# Nanobody mutations against a Flavobacteriaceae helix-turn-helix protein

The nanobody covered a surface of helices, loops and a short strand on a helix-turn-helix domain-containing protein from Flavobacteriaceae. All structures and binding changes here are a model's predictions, not measurements.

Target sequence: MITKTIEVQEITVDELADRVADKLLIKIKHYLNDLHTNGNEAYLTRQETADFLKISLVSLWNWTNKGIIKSYAVGNKRYYNKQEILAILRK

Starting nanobody: QVQLQESGGGLVQAGGSLRLSCAASGYFSSIYEMGWYRQAPGKEREFVAAIDSKGNRDYADSVKGRFTISRDNAKNTVYLQMNSLKPEDTAVYYCAAVDENDDDNGYWGQGTQVTVSS

Numbering is sequential along each chain and follows no antibody scheme. On the target, a helix carrying Leu57, Val58 and Trp61 met the nanobody's framework and its CDR1 and CDR3 loops. CDR3 also reached a polar patch formed by the target's Arg46, Asn76, Lys77 and Arg78. Each variant was made from the parent sequence, meaning the best design up to that point, and compared with it.

1. With tyrosine in place of Asp58 (CDR2) and leucine in place of Asp99 (CDR3), the nanobody was less likely to bind, by the model. The tyrosine packed against the target's Ile55 and Ser56, which aspartate had only grazed, and leucine kept the backbone hydrogen bond to target Arg46. The binder's Tyr32 gained contacts, while its Asn101 lost a hydrogen bond to target Lys77. These changes did not clearly explain the decline.

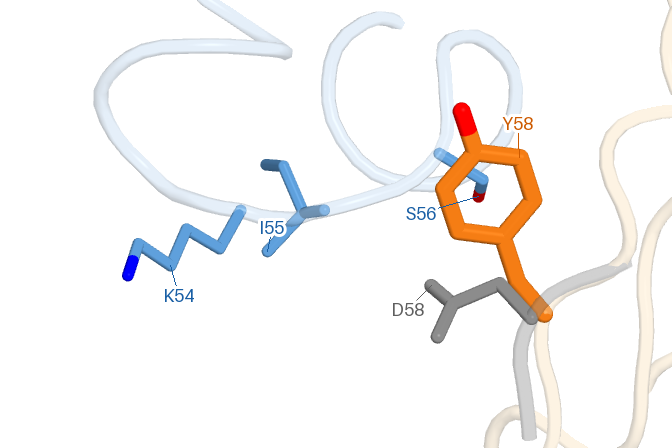
Tyrosine in place of Asp58 beside target Lys54, Ile55 and Ser56, with the old side chain gray, the new one orange and the target blue. Throughout, dashed lines are the polar contacts of just the one model drawn; the description keeps to bonds found in a majority of the models.

2. Serine in place of Asp104 and lysine in place of Tyr107, both in CDR3, were expected to reduce affinity. Serine hardly reached the target's Arg78, with which aspartate had formed a salt bridge, and the binder's Asn101 again lost its bond. Position 107 stayed marginal, suggesting that the lost polar contacts mattered more.

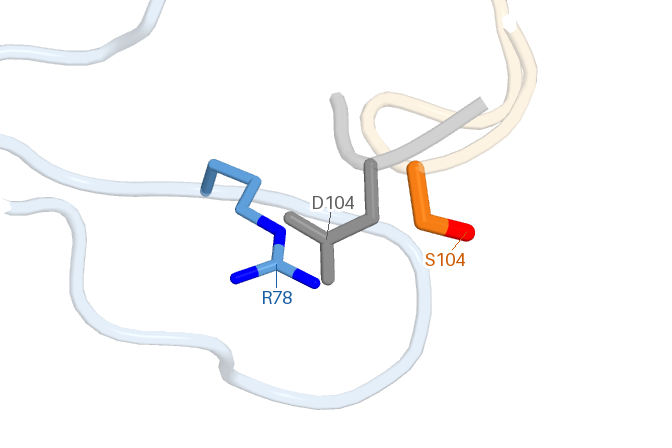
Serine in place of Asp104 near target Arg78, with the old binder overlaid on the new pose.

3. Proline in place of Ala50 (CDR2) and leucine in place of Asp103 (CDR3) were expected to reduce affinity sharply. No reliable complex was predicted. Asp103 had made a salt bridge to the target's Arg46 and hydrogen bonds to the backbone of its Asn76 and Arg78. Leucine cannot supply that charge, and proline may also have distorted the binder.

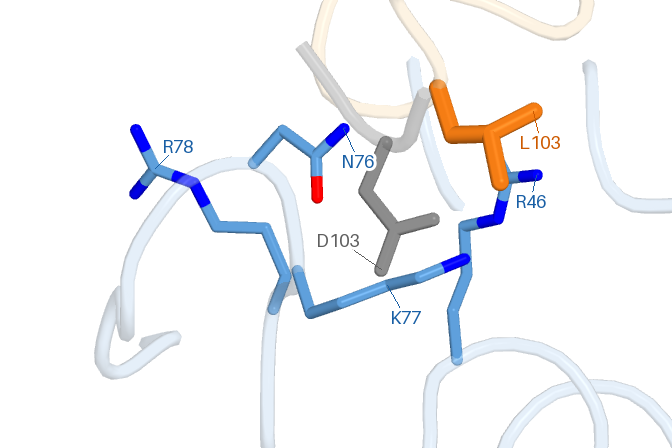
Leucine in place of Asp103, overlaid on the parent pose among target Arg46, Asn76, Lys77 and Arg78.

4. Glutamate in place of Asp104 and arginine in place of Gly106 (CDR3) made binding far less likely, by the model. The pose became uncertain. Glutamate kept the charge that had paired with target Arg78, but its extra length, or arginine's bulk beside target Trp61, may have fitted poorly.

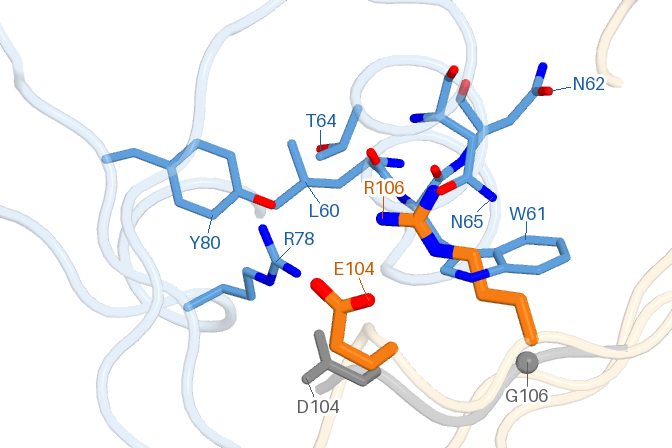
Glutamate in place of Asp104 and arginine in place of Gly106, overlaid on the parent pose near target Trp61 and Arg78.

5. For isoleucine in place of Val98 and serine in place of Asp102, both in CDR3, a large loss of affinity was expected. The model could not place the binder confidently. Val98 had nestled against the target's Leu57, Val58 and Trp61, whereas Asp102 had made little contact, so crowding at position 98 was a plausible cause.

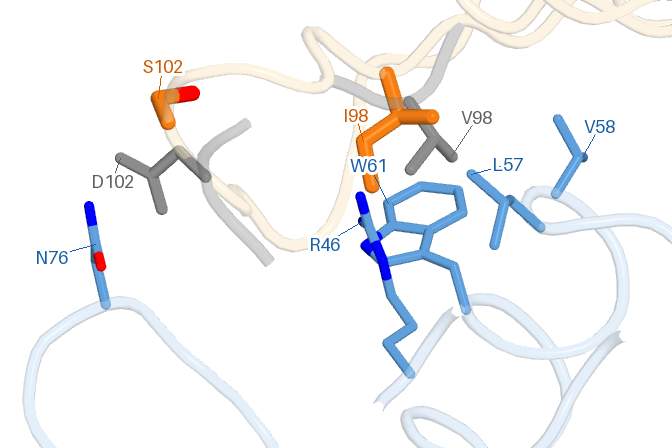
Isoleucine in place of Val98 and serine in place of Asp102, overlaid on the parent pose near target Leu57, Val58, Trp61 and Asn76.

6. Leucine in place of Asp103, this time with isoleucine in place of Tyr107, was expected to reduce affinity greatly. Again no dependable pose emerged. Tyr107 had only brushed target Trp61, which pointed to the mutation shared with variant 3 and its loss of charge opposite target Arg46.

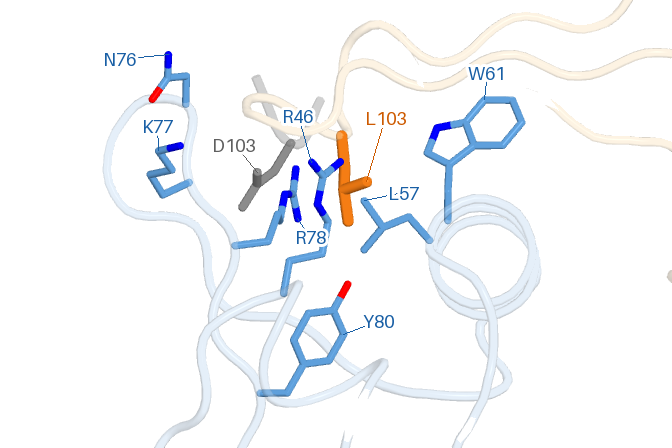
Leucine in place of Asp103, overlaid on the parent pose near target Arg46, Asn76, Lys77 and Arg78.

7. A variant with phenylalanine in place of Ala96 (CDR3) and threonine in place of Asp104 was much less likely to bind, by the model. Its position on the target was unresolved. The ring may have been too large for the gap beside target Val58, and threonine could not form the salt bridge to target Arg78.

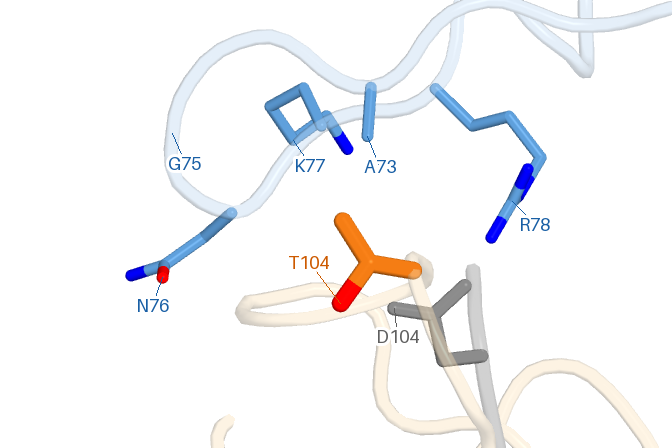
Threonine in place of Asp104 near target Gly75, Asn76 and Arg78.

8. Valine in place of Ala96 and asparagine in place of Asp104 were expected to enhance affinity. Valine packed against the target's Val58 and Trp61, apparently filling space that alanine had left. Asparagine traded the salt bridge for hydrogen bonds to target Arg78 and the backbone of Gly75; unlike aspartate, its side chain can donate such bonds as well as accept them. In the binder's framework, Tyr37 gained a hydrogen bond to target Asn62, and Phe47 took over its contact with Val58. This variant became the parent sequence.

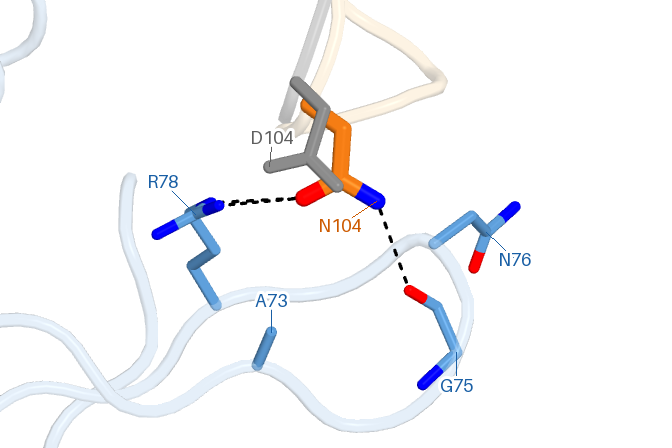
Asparagine in place of Asp104 among target Ala73, Gly75, Asn76 and Arg78.

9. Leucine in place of Val98 with valine in place of Asp103 was expected to reduce affinity steeply. No trustworthy pose remained. The pair enlarged a side chain already packed against the target's helix and removed the charge facing its Arg46, and either could have been responsible.

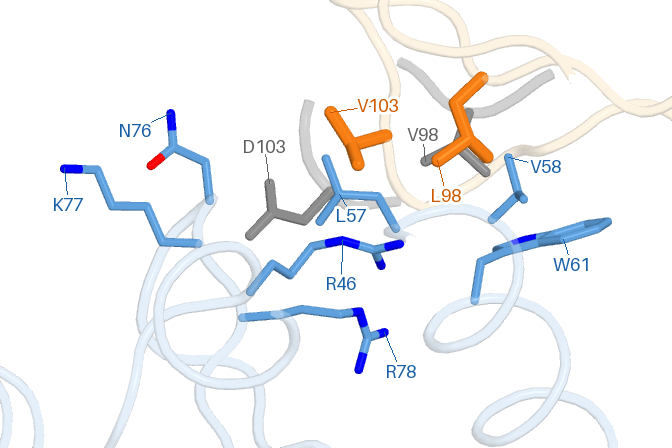
Valine in place of Asp103 and leucine in place of Val98 near target Arg46, Leu57, Val58, Trp61 and Arg78.

10. Serine in place of Asn101 (CDR3) and tryptophan in place of Asp103 left the nanobody far less likely to bind, by the model. Serine's backbone bonded to target Arg46, but tryptophan made only glancing contact where aspartate had held a polar network. The binder's Asn104 also lost both hydrogen bonds, suggesting that Asp103 had steadied its neighbors.

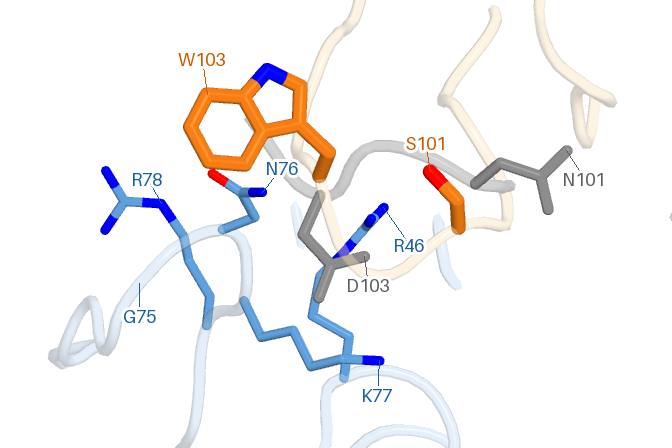
Tryptophan in place of Asp103 and serine in place of Asn101 near target Arg46, Asn76 and Arg78.

11. With isoleucine in place of Val96 and arginine in place of Asp103, expected affinity fell sharply. The complex could not be modelled with confidence. Arginine probably met repulsion from the target's Arg46, Lys77 and Arg78, and isoleucine may have overfilled the space beside its Val58 and Trp61.

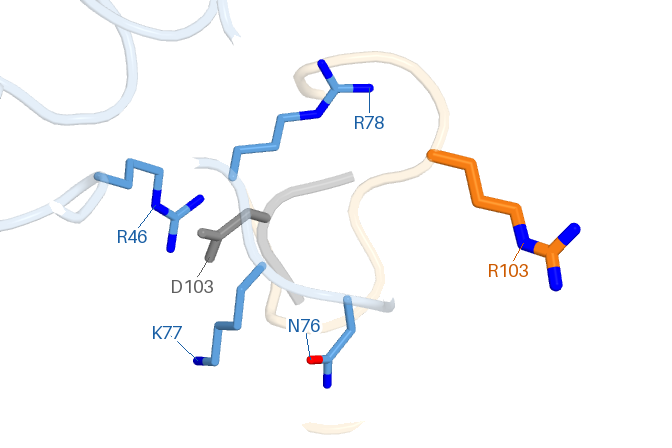
Arginine in place of Asp103, overlaid on the parent pose among target Arg46, Asn76, Lys77 and Arg78.

12. Leucine in place of Val98 and serine in place of Gly106 were expected to reduce affinity greatly. Leucine reached the same three target residues as valine, and serine made no lasting contact. However, the binder's Tyr37 exchanged its hydrogen bonds to target Ser59 and Asn62 for one to the Val58 backbone, and its Val96 lost target Trp61. The added bulk may have shifted the binder along the helix.

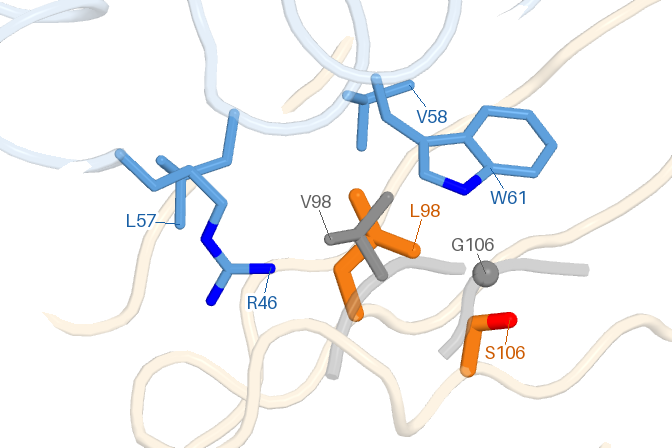
Leucine in place of Val98 and serine in place of Gly106 near target Leu57, Val58 and Trp61.

13. Alanine in place of Val96 and tyrosine in place of Asn101 made binding less likely, by the model. Tyrosine's backbone bonded to target Lys77, but alanine lost the packing on target Trp61. The framework changes of variant 8 were also reversed, consistent with valine having supported them.

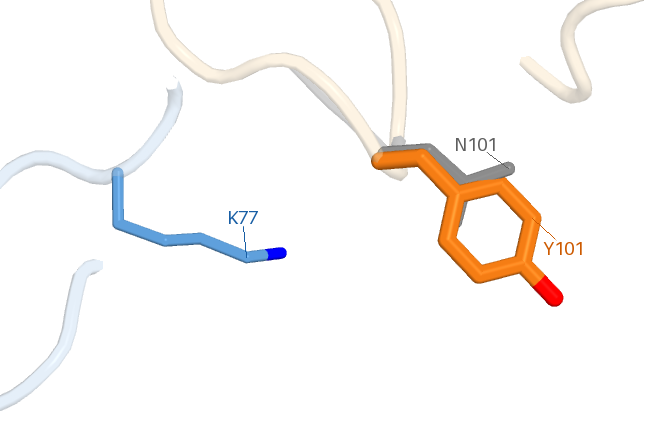
Tyrosine in place of Asn101 near target Lys77, with the old binder overlaid on the new pose.

14. Isoleucine in place of Phe28 (CDR1) and alanine in place of Gly106 were expected to reduce affinity substantially. The model found no convincing pose. The contacts offered little explanation, since Phe28 had no regular partner and Gly106 only skimmed target Trp61. An effect on loop shape was possible.

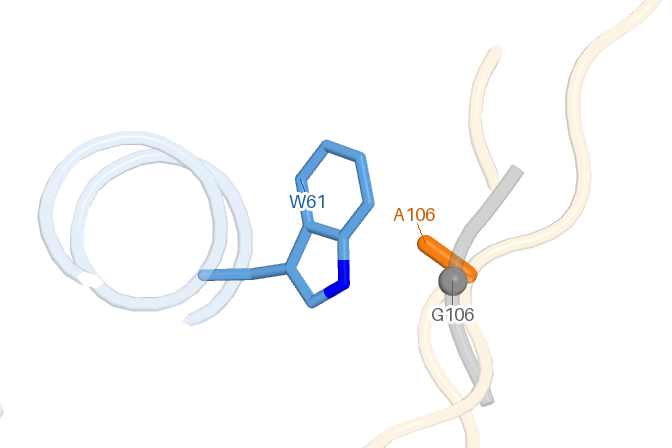
Alanine in place of Gly106 beside target Trp61.

15. With histidine in place of Asp58 and asparagine in place of Asp102, the nanobody was more likely to bind, by the model. Histidine's ring packed against the target's Ile55 and Ser56, as tyrosine's had in variant 1. Asparagine kept aspartate's packing on target Asn76 and added a hydrogen bond, as suits two facing amides. Either could have contributed, and both were carried into the new parent sequence.

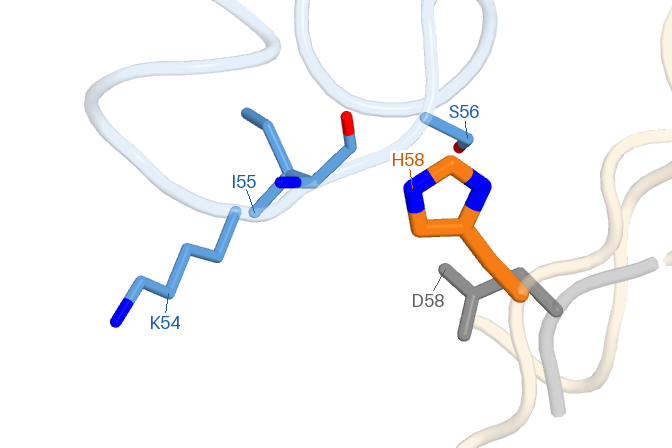
Histidine in place of Asp58 beside target Lys54, Ile55 and Ser56.

16. A large drop in affinity was expected from phenylalanine in place of Val98 and histidine in place of Asn102. The binder had no settled pose. Phenylalanine may have crowded the target's Leu57, Val58 and Trp61, while histidine replaced the amide that had bonded to its Asn76.

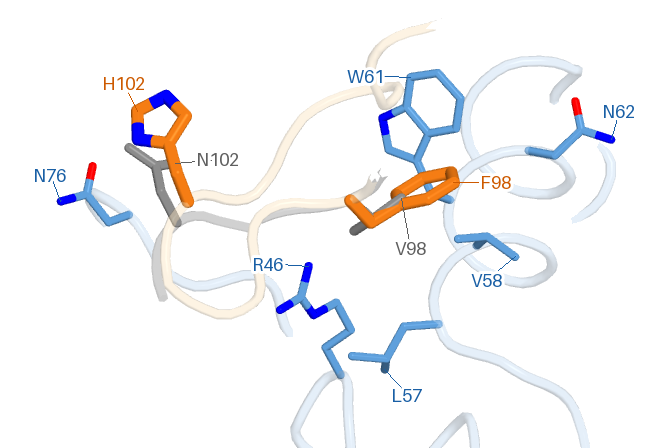
Phenylalanine in place of Val98 and histidine in place of Asn102, overlaid on the parent pose near target Leu57, Val58, Trp61 and Asn76.

17. Phenylalanine in place of Gly106 and methionine in place of Tyr107 made binding much less likely, by the model. The new ring packed on target Trp61, but the binder's Val96 lost that contact, and methionine found no steady partner. Hydrogen bonds to target Ser59 and Asn76 also disappeared. Every variant that replaced Gly106 fared poorly, perhaps because the loop needed glycine's small size or flexibility.

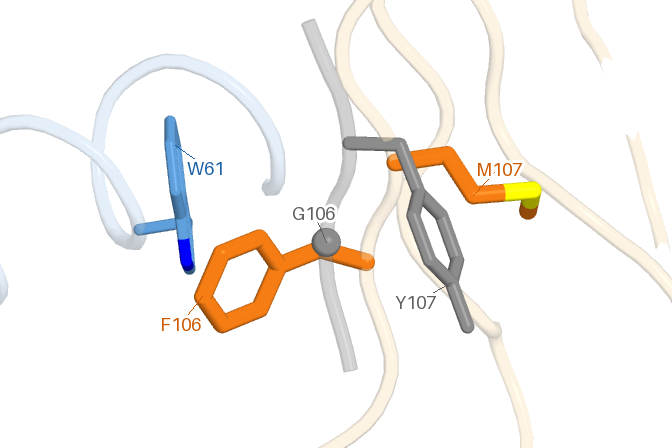
Phenylalanine in place of Gly106 and methionine in place of Tyr107 beside target Trp61.

18. Isoleucine in place of Ser29 (CDR1) and aspartate in place of Asn102 were expected to reduce affinity. Position 29 made no steady contact before or after. Aspartate still packed on target Asn76 but lost the hydrogen bond, and several contacts along the target's helix shifted. This suggested, without isolating it, a benefit from the amide at 102.

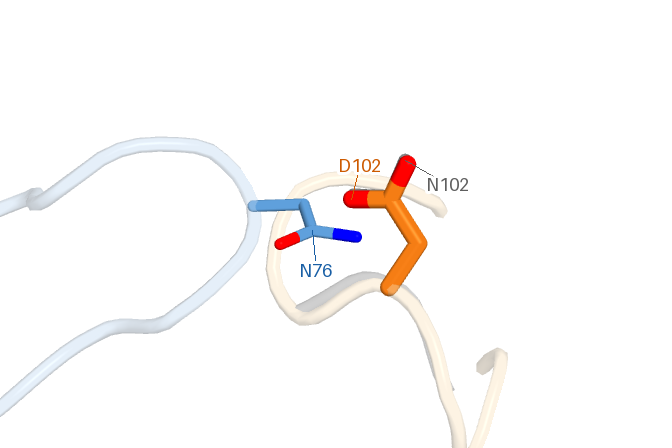
Aspartate in place of Asn102 beside target Asn76.

19. Threonine in place of Glu33 (CDR1) and methionine in place of Ala50 left the nanobody far less likely to bind, by the model. Glutamate had hydrogen-bonded to the backbone of target Leu57 and Val58, probably capping the start of their helix, and the shorter threonine scarcely reached them. Methionine's new packing on target Ser56 apparently did not compensate.

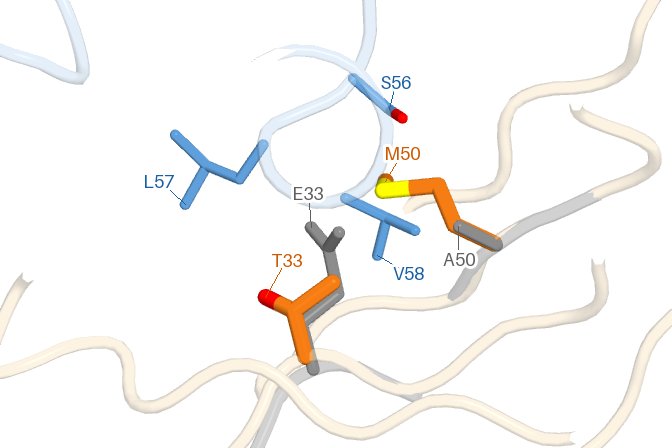
Threonine in place of Glu33 and methionine in place of Ala50 near target Ser56, Leu57 and Val58, with the old binder overlaid on the new pose.

The best design was variant 15, carrying His58, Val96, Asn102 and Asn104. By the model, it was far more likely to bind than the starting nanobody, and its interface was predicted with confidence.

Final nanobody: QVQLQESGGGLVQAGGSLRLSCAASGYFSSIYEMGWYRQAPGKEREFVAAIDSKGNRHYADSVKGRFTISRDNAKNTVYLQMNSLKPEDTAVYYCVAVDENNDNNGYWGQGTQVTVSS

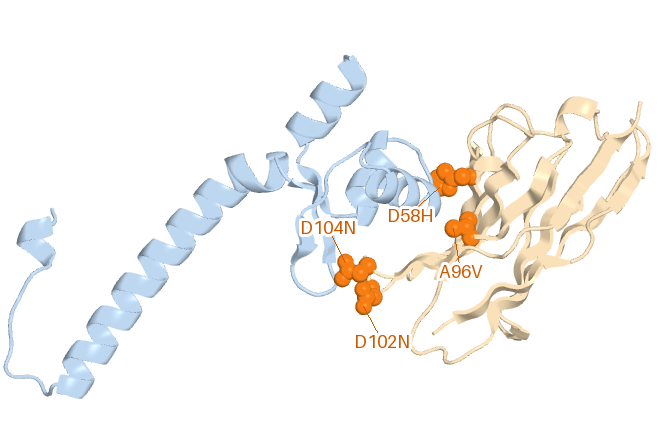
The final complex, with the target pale blue, the binder pale orange and side chains that differ from the start shown as orange spheres.

Although mutations were only tested in pairs, the predictions favored a consistent arrangement. Against the target's Leu57, Val58 and Trp61, they favored compact hydrophobic side chains, with valine at binder positions 96 and 98. The binder's Glu33 bonded to the backbone of that helix, while Tyr37, Phe47 and Trp108 supplied framework contacts and His58 covered the adjoining loop. At the target's basic patch, they favored aspartate at binder position 103, paired with Arg46, and flanking asparagines at 102 and 104 that bonded to target Gly75, Asn76 and Arg78. They disfavored hydrophobic or positive residues at binder position 103, anything larger than valine at 96 or 98, and replacement of Gly106 or Glu33.